Designing a minibinder against a bacterial GxxExxY protein

A tyrosine on one helix of the target, a bacterial GxxExxY protein, marks the binding site. Beside it run small and hydrophobic residues, bordered by polar and charged side chains. The binder is a 64-residue minibinder that lays two helices across this surface. No experimental measurements are involved: all structures and binding effects here are computational predictions.

Target sequence: MKNELLFKNEVYAIVGAALEVHNVLGYGLHEKAYENALVHEFVLRRIPFEQQPRFPVIYKEVTVAEFIPDLIAFRQVIVDTKVIDQITDYERGQILNYLHITGLQVGLLLNFKHQRLQWERLVLSSRTISKPTTNERE

Starting binder: DEATRRKYIRQFIRMIQRLIAKLQRLISELSSSSSGSDRRRIRREIRIVISQIEQSLEFLIDML

Predicted starting complex, target first:
């Protein structure tokens, strides 16, 4: 029915845009090229987004730092673009930290390094997720 | 919702159609090429497009 997978359609829209970017540009460019191309594709597809939004890190009511994810799409999904050999627990941990700090529940890692687009959906959940996805991580 | 999913499926089908058109152009370019280096480049590009079609079809299946 509805809401079995959090933001499923939004994730499909984002990954679809990323596939278009990757199919047009191919691999071998710097990370910022893919980020900026994805932003333009979001504009073309009317996907709402913020690029490089700033979030305070609060410790005991004091701001101690800022986190700046690459993008937030649909006001709900953190999106980070990468050009790395492989996605590791370091990148996953960074996204999970972003989710914790922002209060958002879904993040996407997009890796443009190779001939095929690599992507992972990450979910920050303290409660029941009734059905896992192939690429879902907590 | 179902209407949103059908919209994304149509977008993917159009993307796949553009990739198939690109493959057709590369095959035509290969058939008219006489340079060994051009033929190697064109074959490499064909392999890339085939991989792109494959990945796009895999994602479409996941959406269904």
């Amino acid at each position: 029915m509805k809401n079995e997978l959090l933001f499923k359609n939004e994730v499909y829209a984002i990954v679809g845009a990323a596939l278009e970017v990757h199919n047009v540009l191919g691999y071998g460019l710097h990370e910022k090229a893919y980020e900026n191309a994805l932003v333009h594709e979001f504009v073309l597809r009317r996907i709402p987004f913020e690029q490089q939004p700033r979030f305070p890190v609060i410790y005991k009511e004091v701001t101690v730092a800022e986190f700046i994810p690459d993008l937030i799409a649909f006001r709900q999904v953190i999106v980070d673009t990468k050009v790395i050999d492989q996605i590791t627990d370091y990148e996953r941990g960074q996204i999970l930290n972003y989710l914790h700090i922002t209060g958002l529940q879904v993040g996407l890692l997009l890796n443009f390094k190779h001939q095929r687009l690599q992507w992972e959906r990450l979910v920050l959940s303290s409660r029941t997720i009734s059905k896992p996805t192939t690429n879902e991580r907590e | 919702d179902e209407a949103t999913r059908r919209k994304y499926i149509r977008q993917f089908i159009r993307m796949i159609q553009r990739l198939i058109a690109k493959l057709q152009r590369l095959i035509s370019e290969l058939s008219s090429s006489s340079s060994g280096s051009d033929r190697r480049r064109i074959r490499r590009e064909i392999r890339i497009v085939i991989s792109q079609i494959e990945q796009s079809l895999e994602f479409l299946i996941d959406m269904l």

Each variant is built on the baseline, the best design so far, and compared with it. Mutations are always in the binder, and target residues are identified as such.

1. What does Q11R+R18M do in the first helix? Result: The pair is expected to hurt binding. Binder Q11 only grazes target R45, whereas R11 packs against it, bringing two positive charges together. M18 gives up the salt bridge from R18 to target E20, and binder Y8 loses target N9. Either change in charge could be responsible, and the starting design remains the baseline.

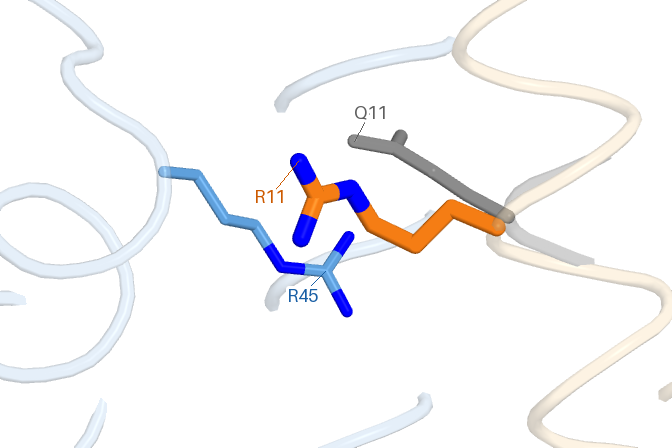
Q11R beside target R45, with the old side chain in gray, the new one in orange and target residues in blue. The close-ups each come from a single predicted structure, whose polar contacts are dashed; only those that persist from model to model count as bonds in the text.

2. Does K22R, also in the first helix, make a difference? Result: Predicted binding is essentially unchanged. Neither lysine nor arginine holds a steady contact with the target here, and the charge stays the same. The baseline keeps K22.

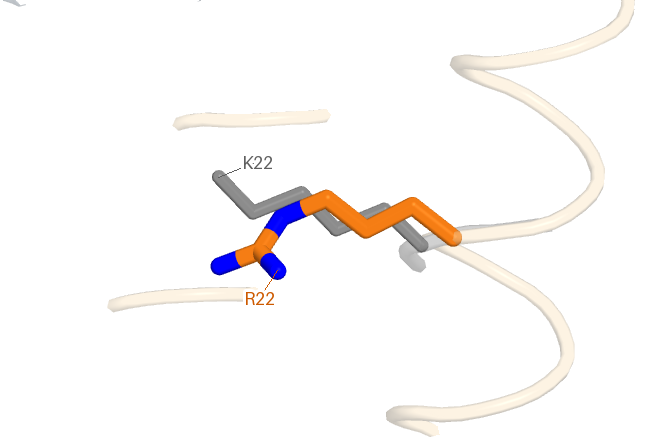
K22R, with no target residue near enough to be drawn.

3. How does S51A+F59L fare in the second helix? Result: It is predicted to improve binding. A51 loses the serine's hydrogen bond to target Q115, while L59 reaches the same target residues as the phenylalanine: Y12, V15, L19 and W119. Elsewhere, binder F12 loses its packing on target L19, and the backbone of binder D62 loses a hydrogen bond to target Y12. Leucine may fit this hydrophobic patch more comfortably, but neither mutation is tested alone. Both enter the baseline.

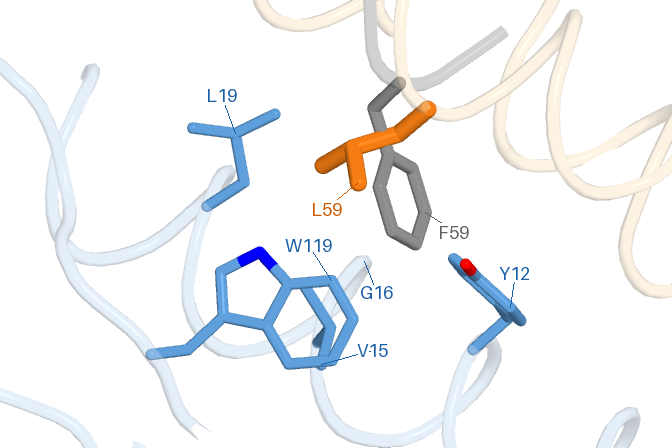
F59L among target Y12, V15, G16, L19 and W119.

4. What follows from F12M+R47D, one mutation in each helix? Result: This combination is expected to help. Binder F12 packs on target G16, while the more flexible M12 only brushes target G16 and L19. Position 47 has no steady contact before or after its charge reversal, and binder L59 loses target W119. These contacts do not explain the gain. The variant becomes the baseline.

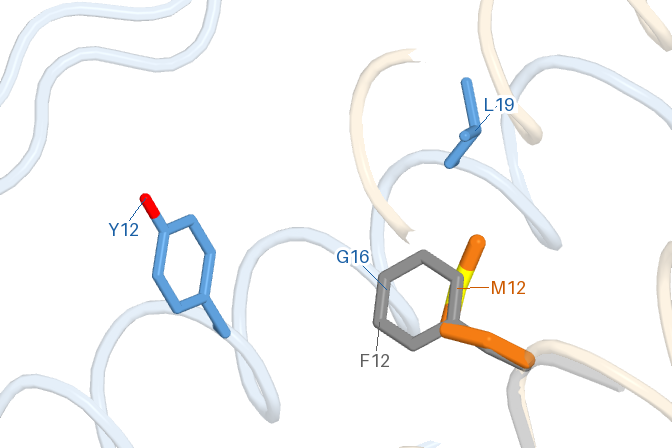
F12M near target Y12, G16 and L19.

5. What happens with the neighboring mutations R18H+L19R? Result: The prediction is impaired binding. H18 no longer sits close to the like charge of target R45, but it also loses the salt bridge to target E20. Binder L19 lightly touches target N23, and R19 makes only glancing contact with target E20, N23 and V24. The new arginine seems not to replace the lost charge pair, and the baseline stands.

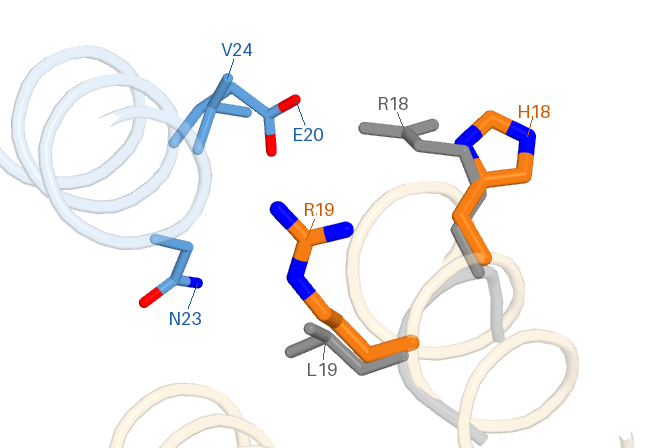
R18H+L19R with target E20, N23 and V24.

6. How does the binder respond to R18E+L59V? Result: Binding is predicted to be severely impaired, and the complex cannot be placed with confidence, so the new contacts are unknown. In the baseline, R18 pairs with target E20 and L59 rests on target Y12 and V15. A glutamate could repel target E20, while valine is shorter and less suited to a helix than leucine. Neither is kept.

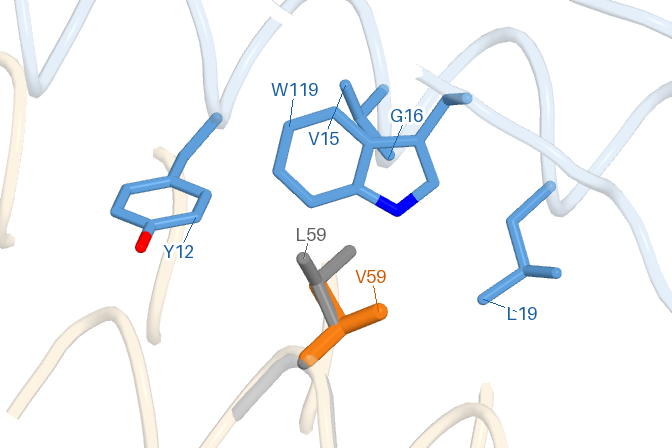
L59V laid onto the baseline pose, with target Y12, V15, G16, L19 and W119.

7. What is the effect of two histidines, Y8H+M15H? Result: They are expected to hurt binding badly. Binder Y8 packs on target N9, A13 and F74, and H8 retains only A13. M15 lies on target L19 and E20, whereas H15 leaves that leucine to pack on and hydrogen-bond with target E20 and N23. The new bonds apparently fail to make up for the lost hydrophobic contact. The baseline is unchanged.

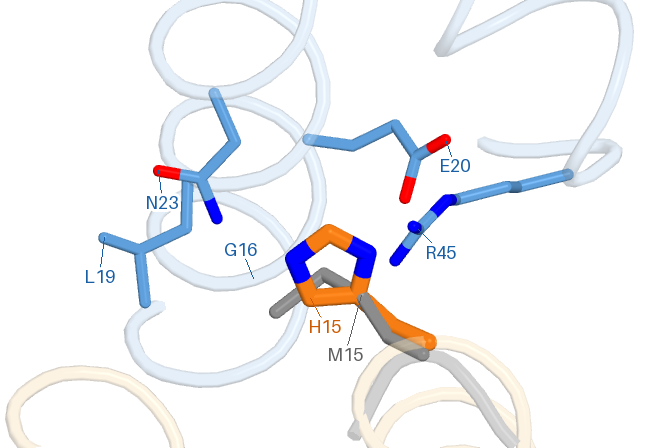
M15H with target G16, L19, E20, N23 and R45.

8. What does a shorter amide, Q55N, do in the second helix? Result: This mutation is predicted to impair binding. Q55 packs on target L19, R116 and L117 and hydrogen-bonds to the backbone of L117. N55 reaches only target R116, with packing and a hydrogen bond. Although binder L59 picks up target L19 and binder R18 is no longer close to target R45, glutamine's extra reach appears to matter more. Q55 stays.

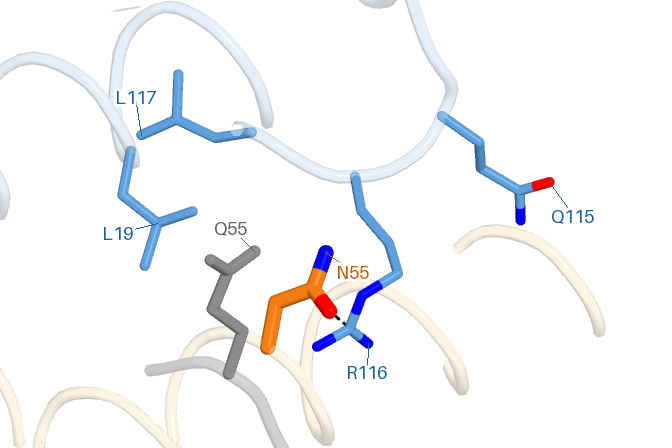
Q55N beside target L19, Q115, R116 and L117.

9. Where does L19E+A51H lead? Result: It is expected to hurt binding greatly. E19 turns a faint contact with target N23 into a hydrogen bond, and H51, like the alanine, hardly meets target Q115. The contacts leave so large a loss unexplained, though replacing leucine with a charged residue might disturb the binder's own helix packing. Both mutations are dropped.

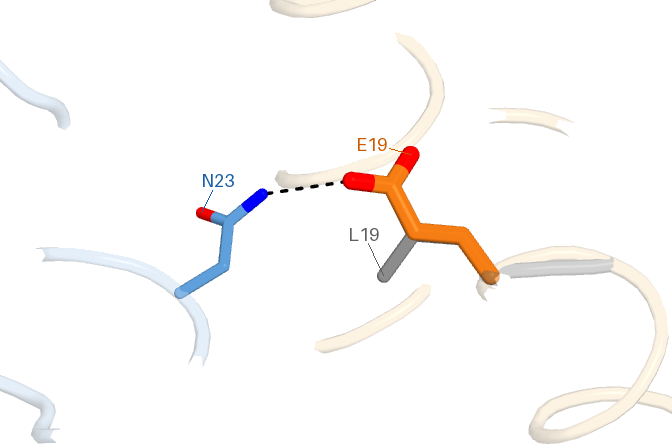
L19E next to target N23.

10. What comes of two more hydrophobic side chains, S56I+D62F? Result: The pair is predicted to impair binding. I56, like the serine, only skims target L19 and N23. F62 packs on target Y12 as the aspartate does and adds a backbone hydrogen bond to target K8, but binder Q55 loses its packing on target L117. The added bulk finds little new surface and may unsettle existing contacts. The baseline holds.

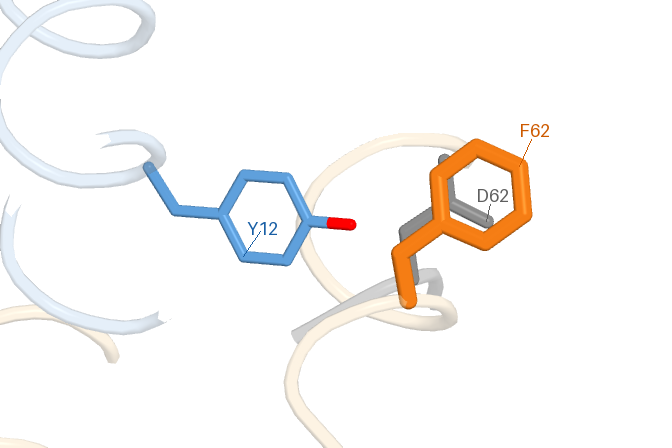
D62F beside target Y12.

11. How does Y8H+E58S compare with the baseline? Result: Expect it to hurt binding. H8 again keeps target A13 while losing N9 and F74, and S58 gives up the salt bridge from E58 to target R116. Binder K7 gains a hydrogen bond to the backbone of target R45, binder R18 is no longer near that arginine, and binder L59 gains target L19. These shifts seem insufficient to offset the losses, and the variant is set aside.

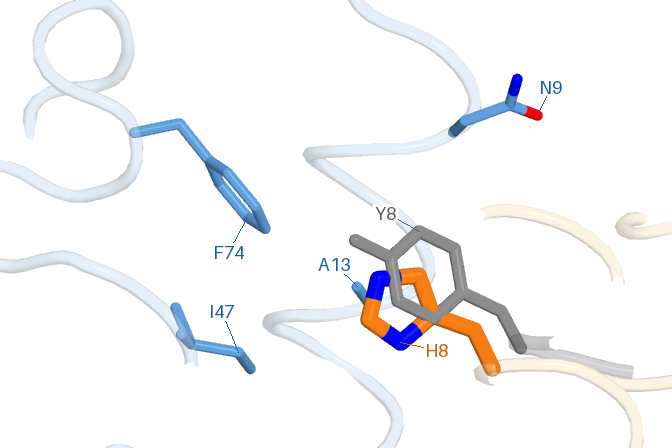
Y8H with target N9, A13, I47 and F74.

12. What does L59H do on its own? Result: Histidine here is predicted to impair binding. It retains the leucine's packing on target Y12 and V15, adds target L19, and hydrogen-bonds to the backbone of Y12. Binder S56 and the backbone of D62 also gain hydrogen bonds, to target N23 and Y12 respectively. Burying a polar ring in a hydrophobic patch probably costs more than these bonds return, so L59 remains.

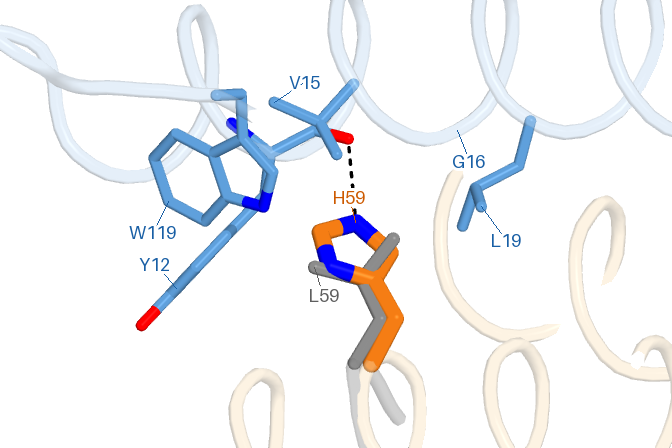
L59H among target Y12, V15, G16, L19 and W119.

13. What about K7D+L19R in the first helix? Result: Together they are expected to hurt. D7 loses the lysine's faint contact with target R45 and forms no salt bridge in its place. R19 packs on target N23, which the leucine only grazes, and binder Q11 gains a hydrogen bond to target R45. The contacts offer no clear cause, although every variant with a charge at binder position 19 fares worse. The baseline is retained.

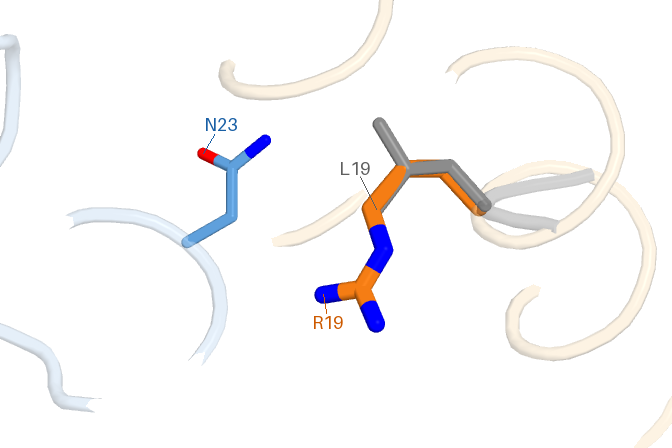
L19R next to target N23.

14. How is Q55M received in the second helix? Result: It is predicted to impair binding sharply, and no reliable bound arrangement emerges. Methionine has roughly glutamine's reach but lacks the amide that bonds to the backbone of target L117. Taken with Q55N, this suggests that the position needs both length and hydrogen bonding. The glutamine is kept.

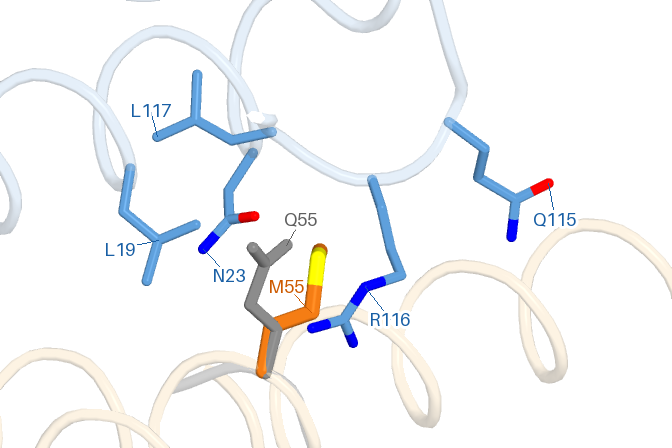
Q55M laid onto the baseline pose, with target L19, N23, Q115, R116 and L117.

15. What does L59K+M63Q do near the binder's C-terminus? Result: This pair is expected to hurt binding severely, and the binder's placement is too uncertain to assign contacts. In the baseline, both L59 and M63 pack on target Y12, and L59 also meets target V15. A charge and an amide would plausibly suit this surface poorly, though their effects cannot be separated. Neither is carried forward.

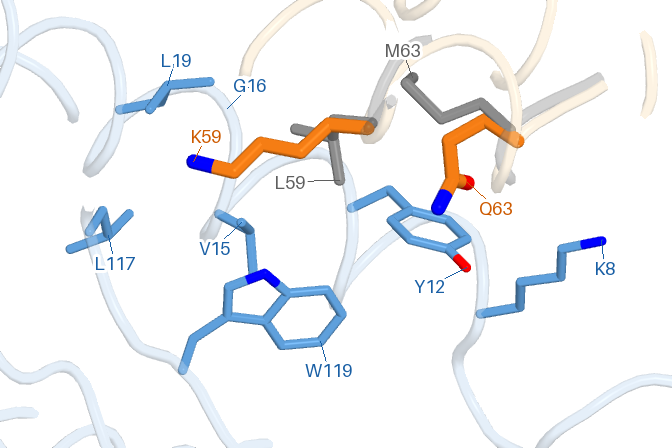
L59K+M63Q laid onto the baseline pose, with target K8, Y12, V15, L19 and W119 among the residues drawn.

16. What happens when Y8F removes a hydroxyl group? Result: The mutation is predicted to improve binding. The ring trades target N9, A13 and F74 for target Y12. Binder T4 now packs on target N9, and the backbone of binder D1 hydrogen-bonds to it. Binder K7 bonds to the backbone of target R45, while binder R18 no longer lies near that like charge. A nonpolar ring may seat the helix better than either tyrosine or histidine. F8 joins the baseline.

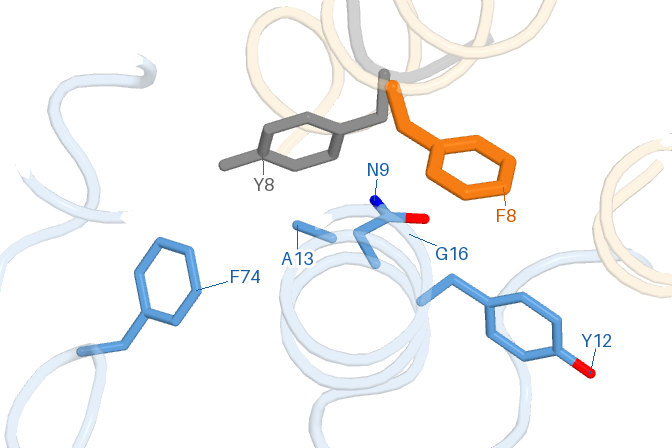
Y8F with target N9, Y12, A13, G16 and F74.

17. What do two leucines, T4L+R6L, do near the N-terminus? Result: No appreciable change in binding is expected. L4 extends the threonine's contact with target N9 to target E10, A13 and F74, but binder R5 loses target N9. Position 6 has no steady contact in either form. Wider packing brings no net predicted benefit in this pair, so the baseline stays.

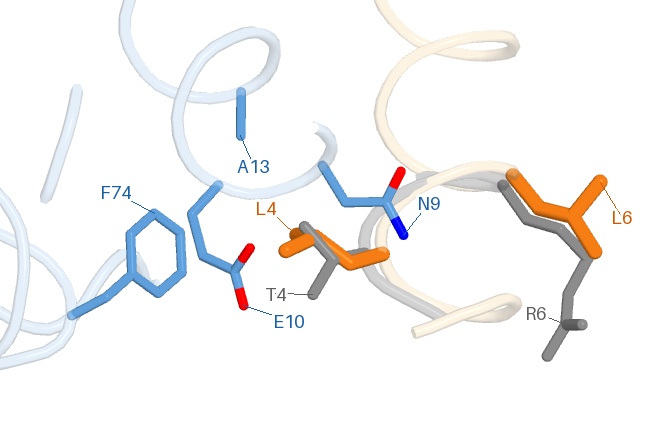
T4L+R6L with target N9, E10, A13 and F74.

18. How does K7Y+M63E fare? Result: The combination is predicted to impair binding. Y7 still packs on target R45 but loses the lysine's hydrogen bond to its backbone. E63 keeps the backbone hydrogen bond to target K8 and the packing on Y12, and it forms a salt bridge with K8 in place of the methionine's packing on target K8 and N9. Binder F8 gains target G16. An exposed salt bridge may be poor compensation for these losses, and the variant is not kept.

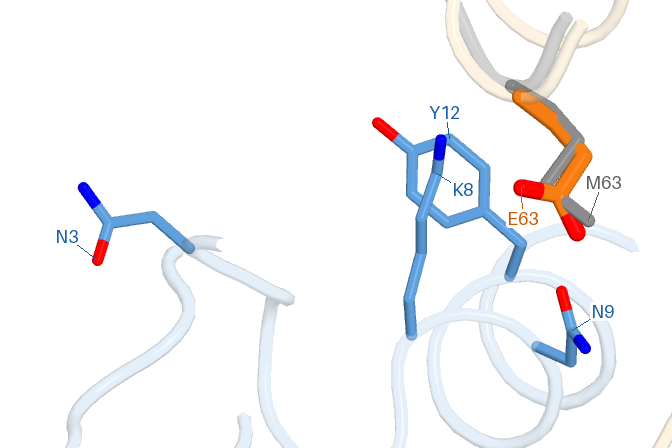
M63E with target N3, K8, N9 and Y12.

The best design overall is variant 16, which carries Y8F+F12M+R47D+S51A+F59L. It is predicted to bind far better than the starting design, and its interface is modelled with confidence.

Final binder: DEATRRKFIRQMIRMIQRLIAKLQRLISELSSSSSGSDRRRIRREIDIVIAQIEQSLELLIDML

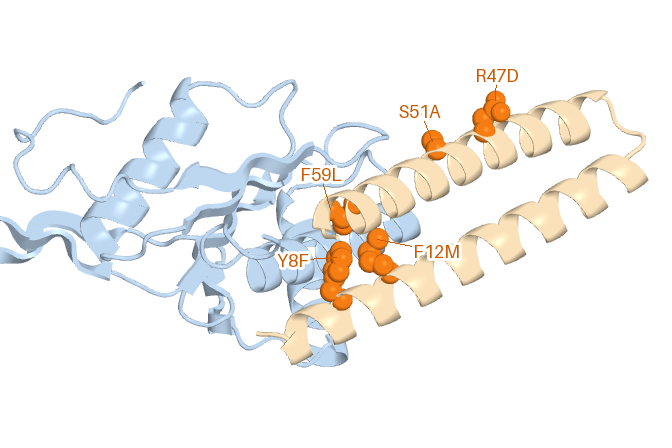
The whole final complex, with the target in pale blue, the binder in pale orange and side chains that differ from the start as orange spheres.

The predictions favor nonpolar side chains around target Y12 and its hydrophobic neighbors. In the final design, binder F8, L59 and M63 all meet this tyrosine, with D62 adding a hydrogen bond. L59 also covers target V15 and W119, and binder M15 lies on target L19 and E20. Single mutations support phenylalanine over tyrosine at binder position 8 and leucine over histidine at 59.

Around this patch, the predictions favor well-matched polar groups. The clearest case is glutamine at binder position 55, which reaches the backbone of target L117. Binder R18 and E58 form salt bridges with target E20 and R116, and binder K7 bonds to the backbone of target R45. Variants replacing these three all fare worse, though each carries a second mutation.

The predictions argue against polar or charged residues at binder position 59, and against shortening or removing the amide at 55. With less certainty, because the mutations come in pairs, they also disfavor histidine at binder positions 8 and 15, a charge at 19, and an arginine at 11 facing target R45. On this target, extra hydrogen bonds do not appear to repay a poorer hydrophobic fit.